# Designing an antibody Fv against an archaeal DUF1805 protein

The target is a DUF1805 domain-containing protein from Archaea.

Target sequence: MLIEQIPLENGCALCLRFEMQKYPLLVIRAEKGFLMCGYLNVSAAETLGDTAAKVKGVQSFEDMLKAPVVEVTKFAEELGIEVGITGREALEKMF

Starting Fv, numbered sequentially along each chain: VH: EVQLVQSGAEVKKPGASVKVSCKASGYTFTGYLMHWVRQAPGQGLEWIGYIIYLSGAATYRRKFQGRVTMTADTSTSTVYMELSSLRSEDTAVYYCARTPLRGEKLPIDYWGQGTLVTVSS VL: DVQVTQSPSSLSASVGDRVTITCRSSQSLLDEEGINELSWYLHKPGKAPQLLIYEASNRASGVPDRFSGSGSGTDFTLTISSLQPEDFATYYCQQSVTLTWTFGQGTKVEIK

Here is the predicted structure of the unmutated complex.
Amino acid sequence: MLIEQIPLENGCALCLRFEMQKYPLLVIRAEKGFLMCGYLNVSAAETLGDTAAKVKGVQSFEDMLKAPVVEVTKFAEELGIEVGITGREALEKMF
Amino acid sequence: EVQLVQSGAEVKKPGASVKVSCKASGYTFTGYLMHWVRQAPGQGLEWIGYIIYLSGAATYRRKFQGRVTMTADTSTSTVYMELSSLRSEDTAVYYCARTPLRGEKLPIDYWGQGTLVTVSS
Amino acid sequence: DVQVTQSPSSLSASVGDRVTITCRSSQSLLDEEGINELSWYLHKPGKAPQLLIYEASNRASGVPDRFSGSGSGTDFTLTISSLQPEDFATYYCQQSVTLTWTFGQGTKVEIK
């Protein structure tokens, strides 16, 4: 398991990497929400009231930041987070 | 009606740069990425990279890192690929191609007509 | 990088023949959602490439039933059940499991 902090323009994010069997579980948490990899479910996050965005095809924290957002919760949309921005841009809006 | 219309053929000398355009119409751009793929004579298809149309952020194949720049102009629905420090092996047909971000997942579902770039002394 | 390698590099066949092309990946193309991220394309000289198969086995819209894809993980097959005159072309597999994509080297299908 790897936990890192990364500095972003608007704050520091906490990064989690947990080795699953086939792919790493990757999460990057900002102040008001988080960015998830393909192992996690956006519908579940939305039901819980989370501010969340999802990227796919990622195997590192750098991939998470570079990848396009493909799904968002409605609470993320309320912060101006939309499909087609990068994971980095989504996290910046969560501070 | 989806259209990806590319700029015309270019002839360049080694060491020059080329900028190929791809104008998109007939679909909602925020739901898609734009890829660039080339084919040199007698060679296979080679992926160059993609640009996220909405953000302008791009990801490139390592061999093109430092020589390629992709940009987007949302006001004209046009993406550009610029390749610098041209060599004769960069002679190829260059294609733009789109990929949906969500919904039915297709890797590339529509291609531009291609742009021939010839690099010769 | 994920490498994909096609076999054969070229073949000659007659109209009506069954043609089989294989694609082998250096790592599994099964993504974290359980989808095989492999596609097949047809490419003819002077034309843009055309998507045939996505997610290993799904035919793209307008693609004839004679084209089928199969396989999972690292080994994939494109089959043309009865070759037609319009099917001579170069065929490519392509992986999209990672953010950086790769194409196979291509398989040229020539009609005898």
């Amino acid at each position: 398991m790897l936990i890192e902090q990364i500095p972003l323009e608007n704050g520091c994010a906490l990064c989690l990497r947990f080795e699953m069997q086939k792919y790493p579980l990757l999460v990057i948490r900002a102040e008001k929400g988080f960015l998830m990899c393909g192992y996690l479910n956006v519908s579940a996050a939305e039901t819980l009231g989370d501010t969340a965005a999802k990227v796919k095809g990622v195997q590192s924290f750098e991939d998470m930041l570079k990848a396009p957002v493909v799904e968002v919760t409605k609470f993320a949309e309320e912060l101006g987070i939309e499909v087609g921005i990068t994971g980095r841009e989504a996290l910046e809006k969560m501070f | 009606e989806v259209q990806l219309v590319q700029s015309g053929a270019e002839v360049k000398k080694p060491g020059a740069s080329v900028k190929v355009s791809c104008k998109a119409s007939g679909y909602t751009f925020t739901g898609y990425l734009m890829h660039w793929v080339r084919q040199a004579p007698g060679q296979g298809l080679e992926w160059i990279g993609y640009i996220i149309y909405l953000s302008g952020a791009a990801t490139y194949r390592r061999k093109f890192q430092g020589r390629v720049t992709m940009t987007a102009d949302t006001s004209t629905s046009t993406v550009y690929m610029e390749l610098s420090s041209l060599r004769s092996e960069d002679t190829a047909v260059y294609y733009c191609a789109r990929t949906p971000l969500r919904g039915e997942k297709l890797p590339i579902d529509y291609w531009g007509q291609g742009t021939l770039v010839t690099v010769s002394s | 990088d994920v490498q994909v390698t096609q076999s054969p590099s070229s073949l000659s066949a007659s109209v009506g023949d069954r043609v089989t092309i294989t694609c082998r990946s250096s790592q599994s193309l099964l993504d974290e959602e359980g989808i095989n991220e492999l596609s097949w394309y047809l490419h003819k000289p002077g034309k843009a490439p055309q998507l045939l198969i996505y997610e290993a086995s799904n035919r793209a819209s307008g693609v004839p039933d004679r084209f089928s894809g199969s396989g999972s993980g690292t080994d994939f097959t494109l089959t043309i059940s009865s070759l037609q005159p319009e099917d001579f072309a170069t065929y490519y597999c392509q992986q999209s499991v990672t953010l950086t994509w790769t194409f196979g080297q291509g398989t040229k299908v020539e009609i005898k």

Every structure here, and every gain, loss or tie in binding, is computed rather than measured.

## The light-chain loops

Round 1 tries light L99→I in CDR-L3, and its predicted effect is to reduce binding sharply relative to the parent, the best design so far. The leucine rests against target G57, D63 and A67. Isoleucine branches nearer the backbone and may fit poorly, but the variant cannot be placed reliably, so this is conjecture.

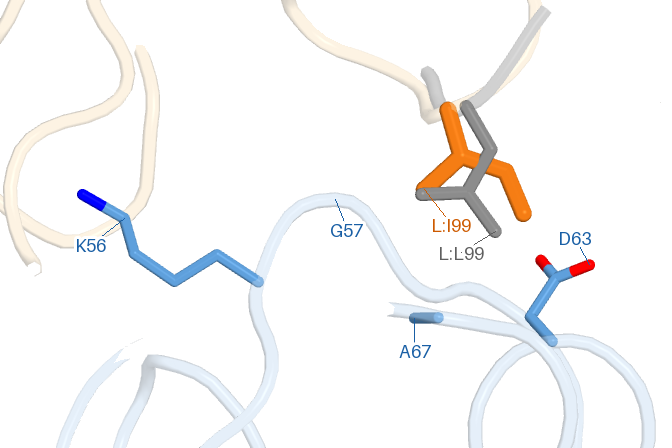
Light L99→I near target K56, G57, D63 and A67, with the old side chain gray, the new one orange and target residues blue. Only one of the repeated predictions is pictured each time, with dashes for its possible hydrogen bonds; some don't hold up in repeat predictions, and the text doesn't count them.

In round 2, there is reason to expect that light E33→D, in CDR-L1, weakens binding. The glutamate forms salt bridges with target K54 and K56. Aspartate keeps only the bridge to K56, probably because it is a carbon shorter, and heavy I52, heavy R102 and light E32 also lose contacts.

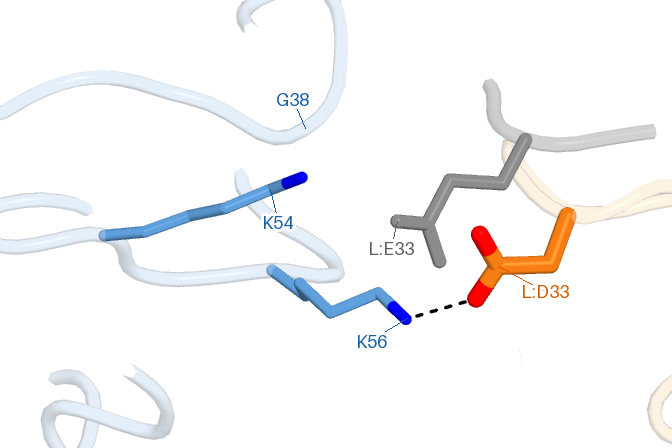
Light E33→D with target G38, K54 and K56.

Round 3 moves next door, to light E32→I: predicted binding deteriorates. Isoleucine still lies against target Y23, G38 and Y39, but it cannot make the glutamate's hydrogen bonds to the backbone of target G38 and G57. Filling this space seems insufficient without a polar tip.

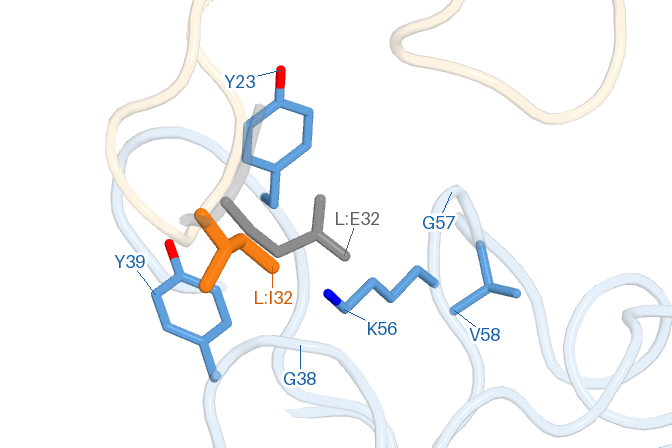
Light E32→I among target Y23, G38, Y39 and G57.

## The heavy chain around target P68 and E82

For heavy L101→F, in round 4, the predicted affinity declines steeply. This CDR-H3 leucine meets a hydrophobic patch formed by target P68 and V83. An aromatic ring may be too bulky here, although there is no dependable model of the complex to confirm it.

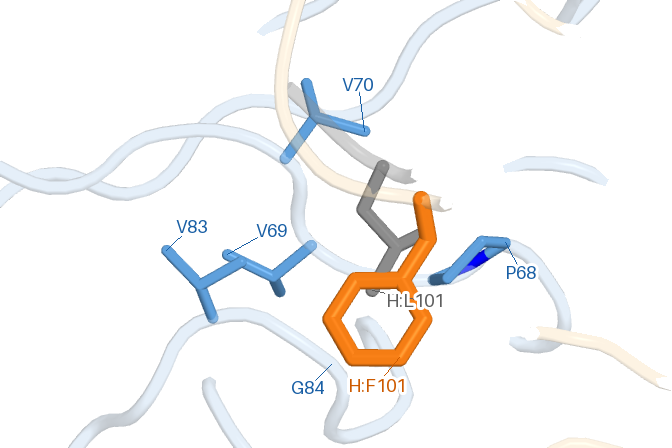
Heavy L101→F beside target P68, V69, V70, V83 and G84.

What heavy L101→G does in round 5 is also to cut predicted binding severely. Glycine removes the side chain and loosens the loop, and again the bound arrangement is uncertain. Together, the two rounds suggest that the patch suits a side chain of about leucine's size.

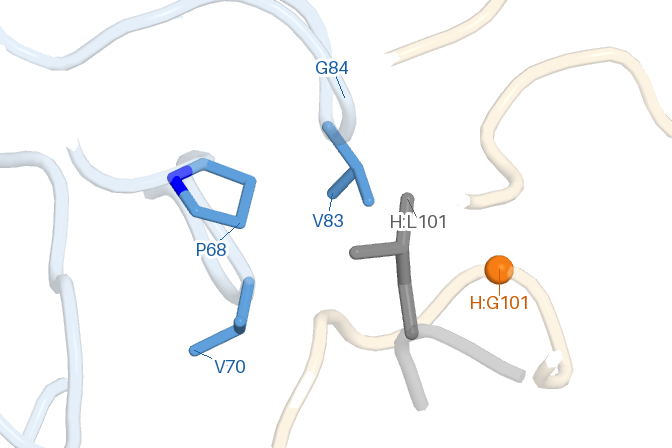
Heavy L101→G beside target P68, V70, V83 and G84.

Round 6 gives reason to expect that heavy T30→R, in CDR-H1, strengthens binding. Threonine only grazes target V83 and G84, whereas the long, positive arginine reaches target E82. The resulting salt bridge probably explains the gain, and this variant replaces the starting design as the parent.

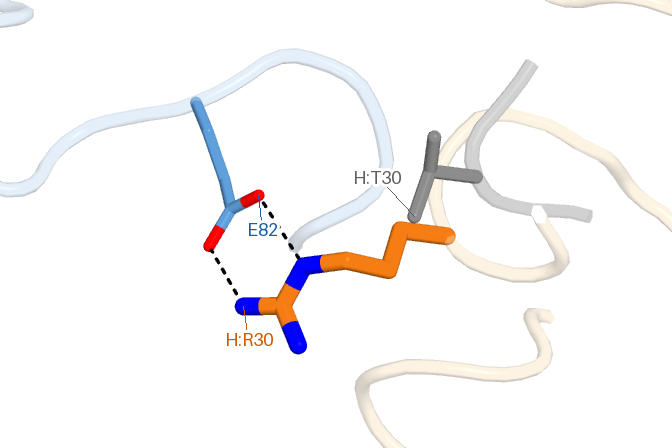
Heavy T30→R with target E82.

## CDR-L3 and the surface around target D63 and K56

Round 7 pairs heavy Y50→K, in CDR-H2, with light L99→Y: predicted binding deteriorates greatly. In the parent, heavy Y50 brushes target P68, while light L99 nestles against target G57, D63, K66 and A67. The variant yields no trustworthy structure, and neither mutation can be blamed alone.

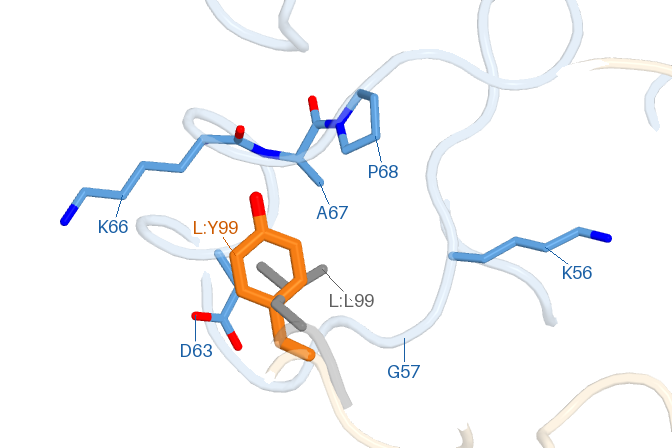
Light L99→Y near target G57, D63, K66 and A67.

For light L99→E, in round 8, the computed affinity falls a long way. Glutamate gives up the leucine's packing and merely skims target G57, perhaps because target D63 repels its charge. Heavy G103 gains a backbone hydrogen bond with target V70, while heavy R102 loses contact with target V83.

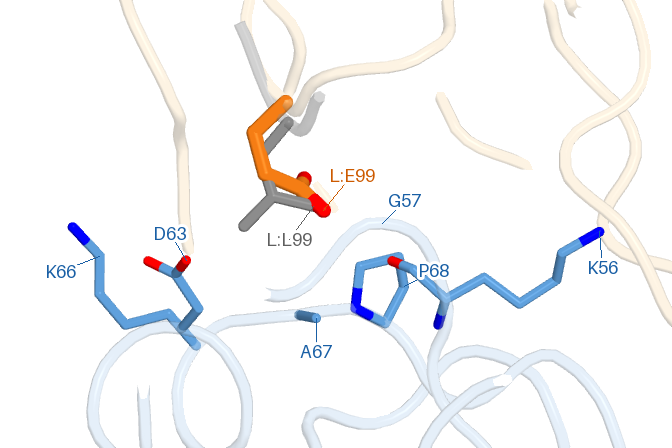
Light L99→E near target G57, D63, K66 and A67.

What light L99→Q does to predicted binding in round 9 is essentially nothing. Glutamine touches target A67 and hydrogen-bonds to the backbone of target D63, though light E32 loses its bond to target G38. Because glutamine is shaped like glutamate but is neutral and can donate hydrogen bonds, the previous loss probably reflects the acidic group. The parent keeps leucine.

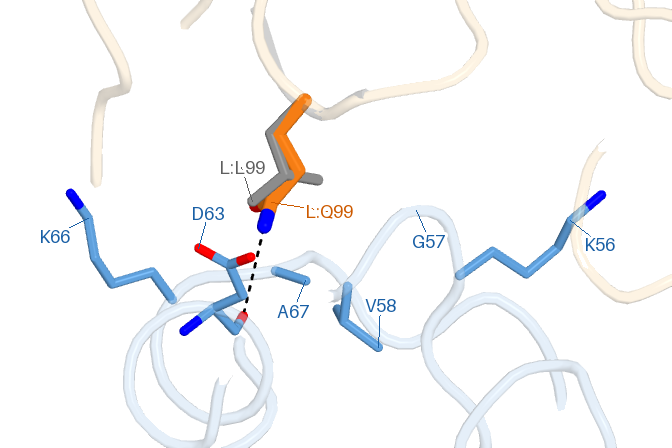
Light L99→Q near target G57, D63, K66 and A67.

In round 10, light E33→G is expected to make binding weaker. The glutamate leans on target G38 and K56 and bridges to target K54 and K56, while glycine holds no lasting contact. Removing the acid also ends a close approach to the like-charged target E71, but that relief apparently does not repay the lost bridges.

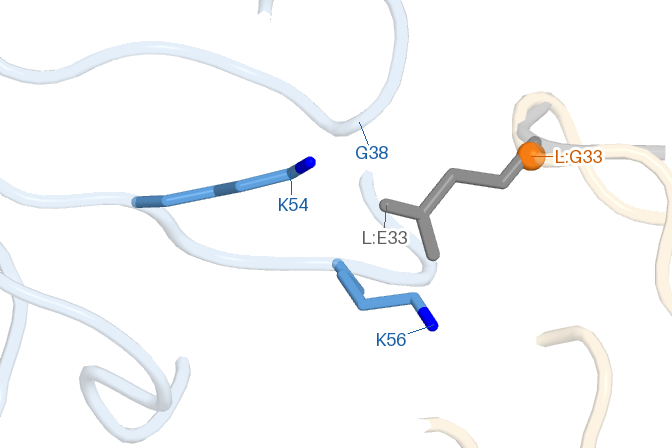
Light E33→G with target G38, K54 and K56.

Round 11 combines heavy L33→M, in CDR-H1, with light L99→R: modelled binding worsens. Arginine forms a salt bridge with target D63 and lies along target K66 and A67, but methionine retains little of the leucine's contact with target P68. The two effects cannot be separated, yet a new salt bridge evidently does not guarantee a better design.

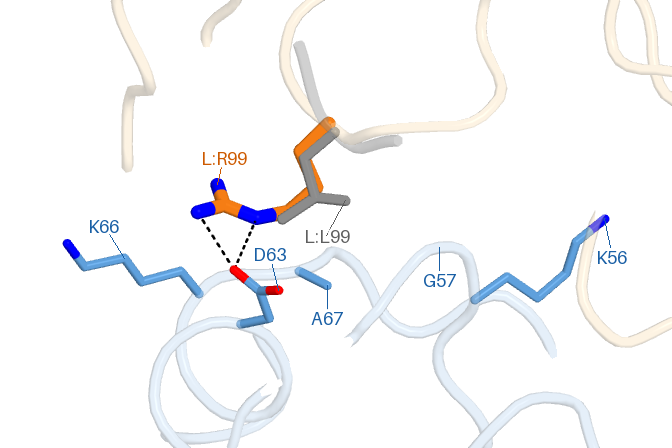
Light L99→R near target D63, K66 and A67.

## CDR-H1 and target V83

For heavy G31→H, in round 12, the predicted affinity declines. Glycine makes only glancing contact with target V83, and histidine finds no stable partner, so the contacts do not explain the loss well. The loop may depend on glycine's small size or flexibility.

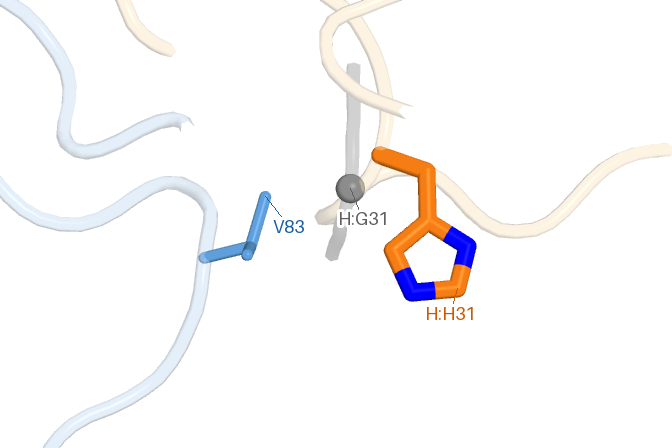
Heavy G31→H with target V83.

Round 13 makes heavy R30→E together with heavy R102→N, in CDR-H3, and the computed effect is a large drop in binding. The salt bridge from heavy R30 to target E82 disappears, as does the contact of heavy R102 with target V83, and neither replacement engages the target consistently. An acid near target E82 is plausibly repelled, though either mutation could contribute.

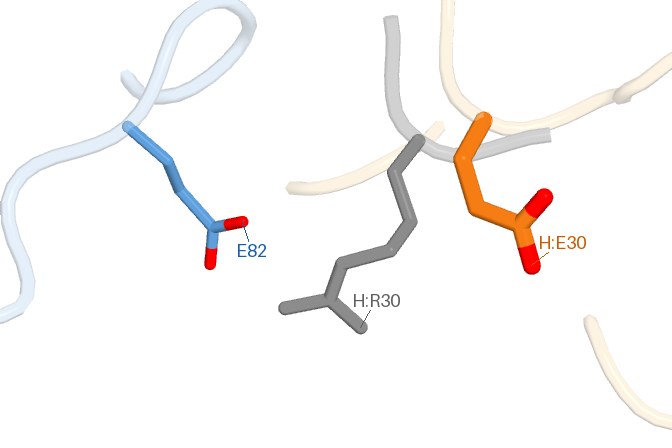
Heavy R30→E with target E82.

## Around target Y23 and K56, and out to the edges

In round 14, there is reason to expect that heavy K105→Y, in CDR-H3, together with light E32→Q makes binding stronger. The lysine puts a positive charge near target K56. Tyrosine removes that charge, hydrogen-bonds to the backbone of K56, and settles against target K56, P68 and V70.

On the light chain, glutamine keeps the glutamate's contacts with target Y23, G38 and Y39, including the hydrogen bond to G38. It adds contact with target C37 and a bond to the backbone of target P24, as suits an amide that both donates and accepts. Elsewhere, heavy G103 and E104 gain contacts while heavy L54 and R102 lose some. Neither mutation is tested alone, and both pass into the new parent.

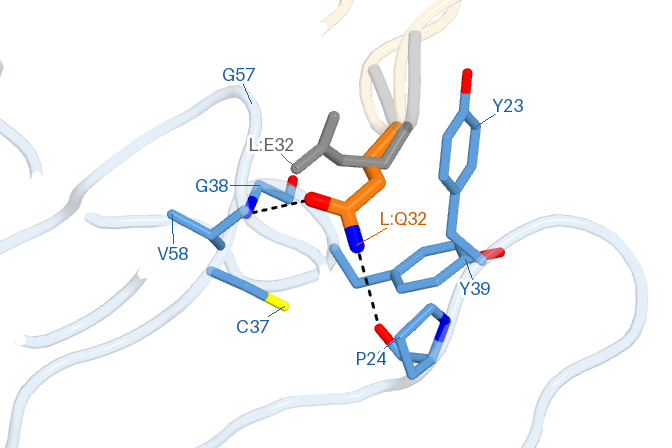
Light E32→Q among target Y23, P24, C37, G38 and Y39.

Round 15 brings heavy E104→D, in CDR-H3, and light L30→V, in CDR-L1: predicted binding holds steady. Valine preserves the hydrogen bond to target Y23, which comes from the binder's backbone. The shorter aspartate no longer reaches target K56, and heavy Y105 also lets go of it, while heavy R102 regains target V83. These shifts may be minor or may cancel, and the parent stays.

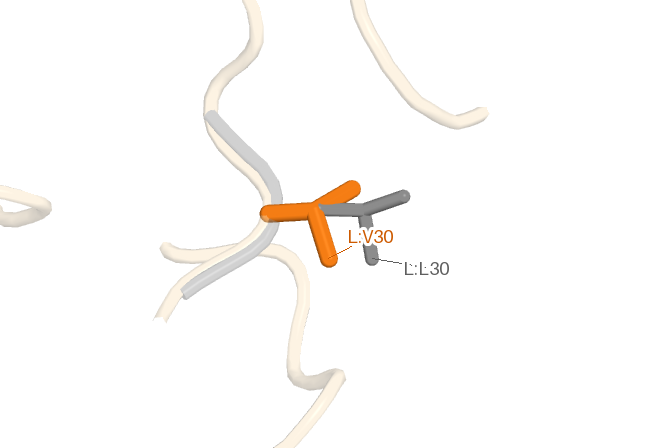
Light L30→V, with no target residue near enough to draw.

For light L30→D, in round 16, the modelled affinity is about unchanged. The backbone bond to target Y23 persists, aspartate forms a salt bridge with target K22, and light S28 hydrogen-bonds to the same lysine. These additions may only offset the cost of stripping water from charged groups. The mutation is not kept.

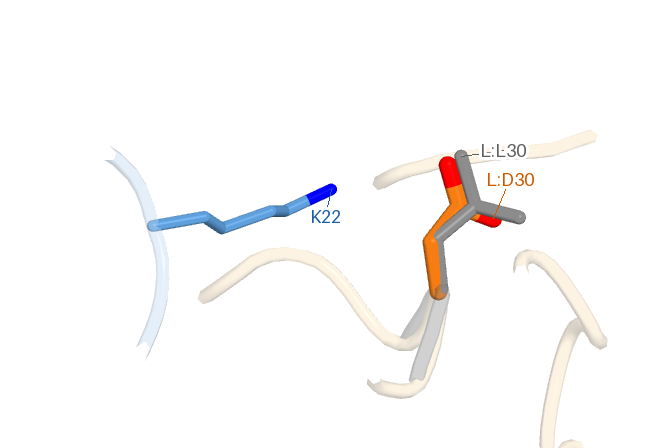
Light L30→D with target K22.

What heavy R30→K does to predicted binding in round 17 is next to nothing. Lysine bridges to target E82 just as arginine does, suggesting that a positive charge on a long side chain is what counts. Arginine remains in the parent.

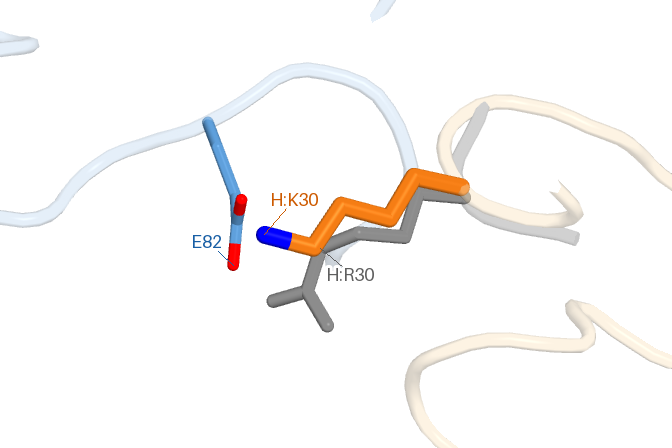
Heavy R30→K with target E82.

In round 18, light T98→F, in CDR-L3, is expected to strengthen binding. Threonine scarcely reaches target G57 and Q59, whereas phenylalanine sits against target Y23 and Q59. The ring probably covers surface that the smaller side chain leaves open, and the mutation is kept.

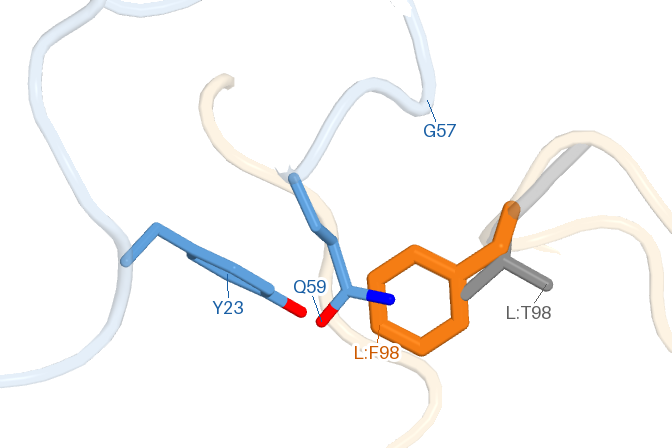
Light T98→F with target Y23, G57 and Q59.

## The whole interface

The best design carries heavy T30→R, heavy K105→Y, light E32→Q and light T98→F. It is predicted to bind far better than the starting Fv, and its interface is modelled with confidence.

Final sequence: VH: EVQLVQSGAEVKKPGASVKVSCKASGYTFRGYLMHWVRQAPGQGLEWIGYIIYLSGAATYRRKFQGRVTMTADTSTSTVYMELSSLRSEDTAVYYCARTPLRGEYLPIDYWGQGTLVTVSS VL: DVQVTQSPSSLSASVGDRVTITCRSSQSLLDQEGINELSWYLHKPGKAPQLLIYEASNRASGVPDRFSGSGSGTDFTLTISSLQPEDFATYYCQQSVFLTWTFGQGTKVEIK

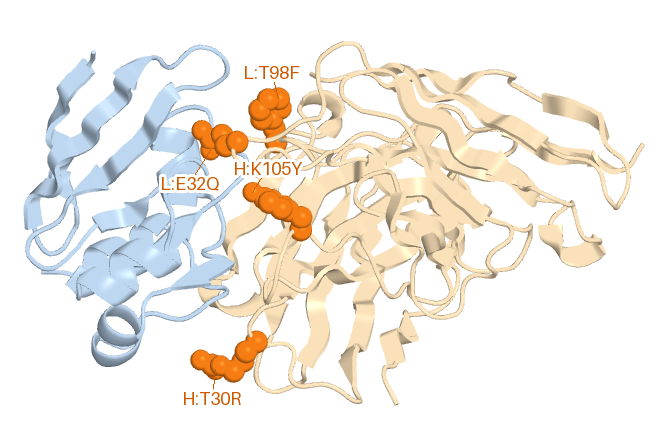
The final complex, with the target pale blue, the binder pale orange and the side chains that differ from the start as orange spheres.

On the heavy chain, the predictions favor aliphatic side chains at L33, I52 and L101 around target P68, with heavy L54 covering target E82, G84 and I85. They also favor arginine or lysine at heavy position 30, opposite target E82, and glycine over histidine at heavy position 31.

On the light chain, they favor a glutamate at position 33, long enough to reach both target K54 and K56, and an aromatic ring at position 98 against target Y23 and Q59. Light position 99 accepts leucine or glutamine. Light position 32 appears to need a polar group that bonds to the target backbone, and does best as glutamine when paired with tyrosine at heavy position 105, beside target K56. Light position 30 is tolerant, probably because it works through its backbone.

The predictions argue against shortening light E33, making light position 32 purely hydrophobic, greatly changing the size of heavy L101, or putting isoleucine or glutamate at light position 99. Even a conservative-looking mutation can be costly where reach or shape matters.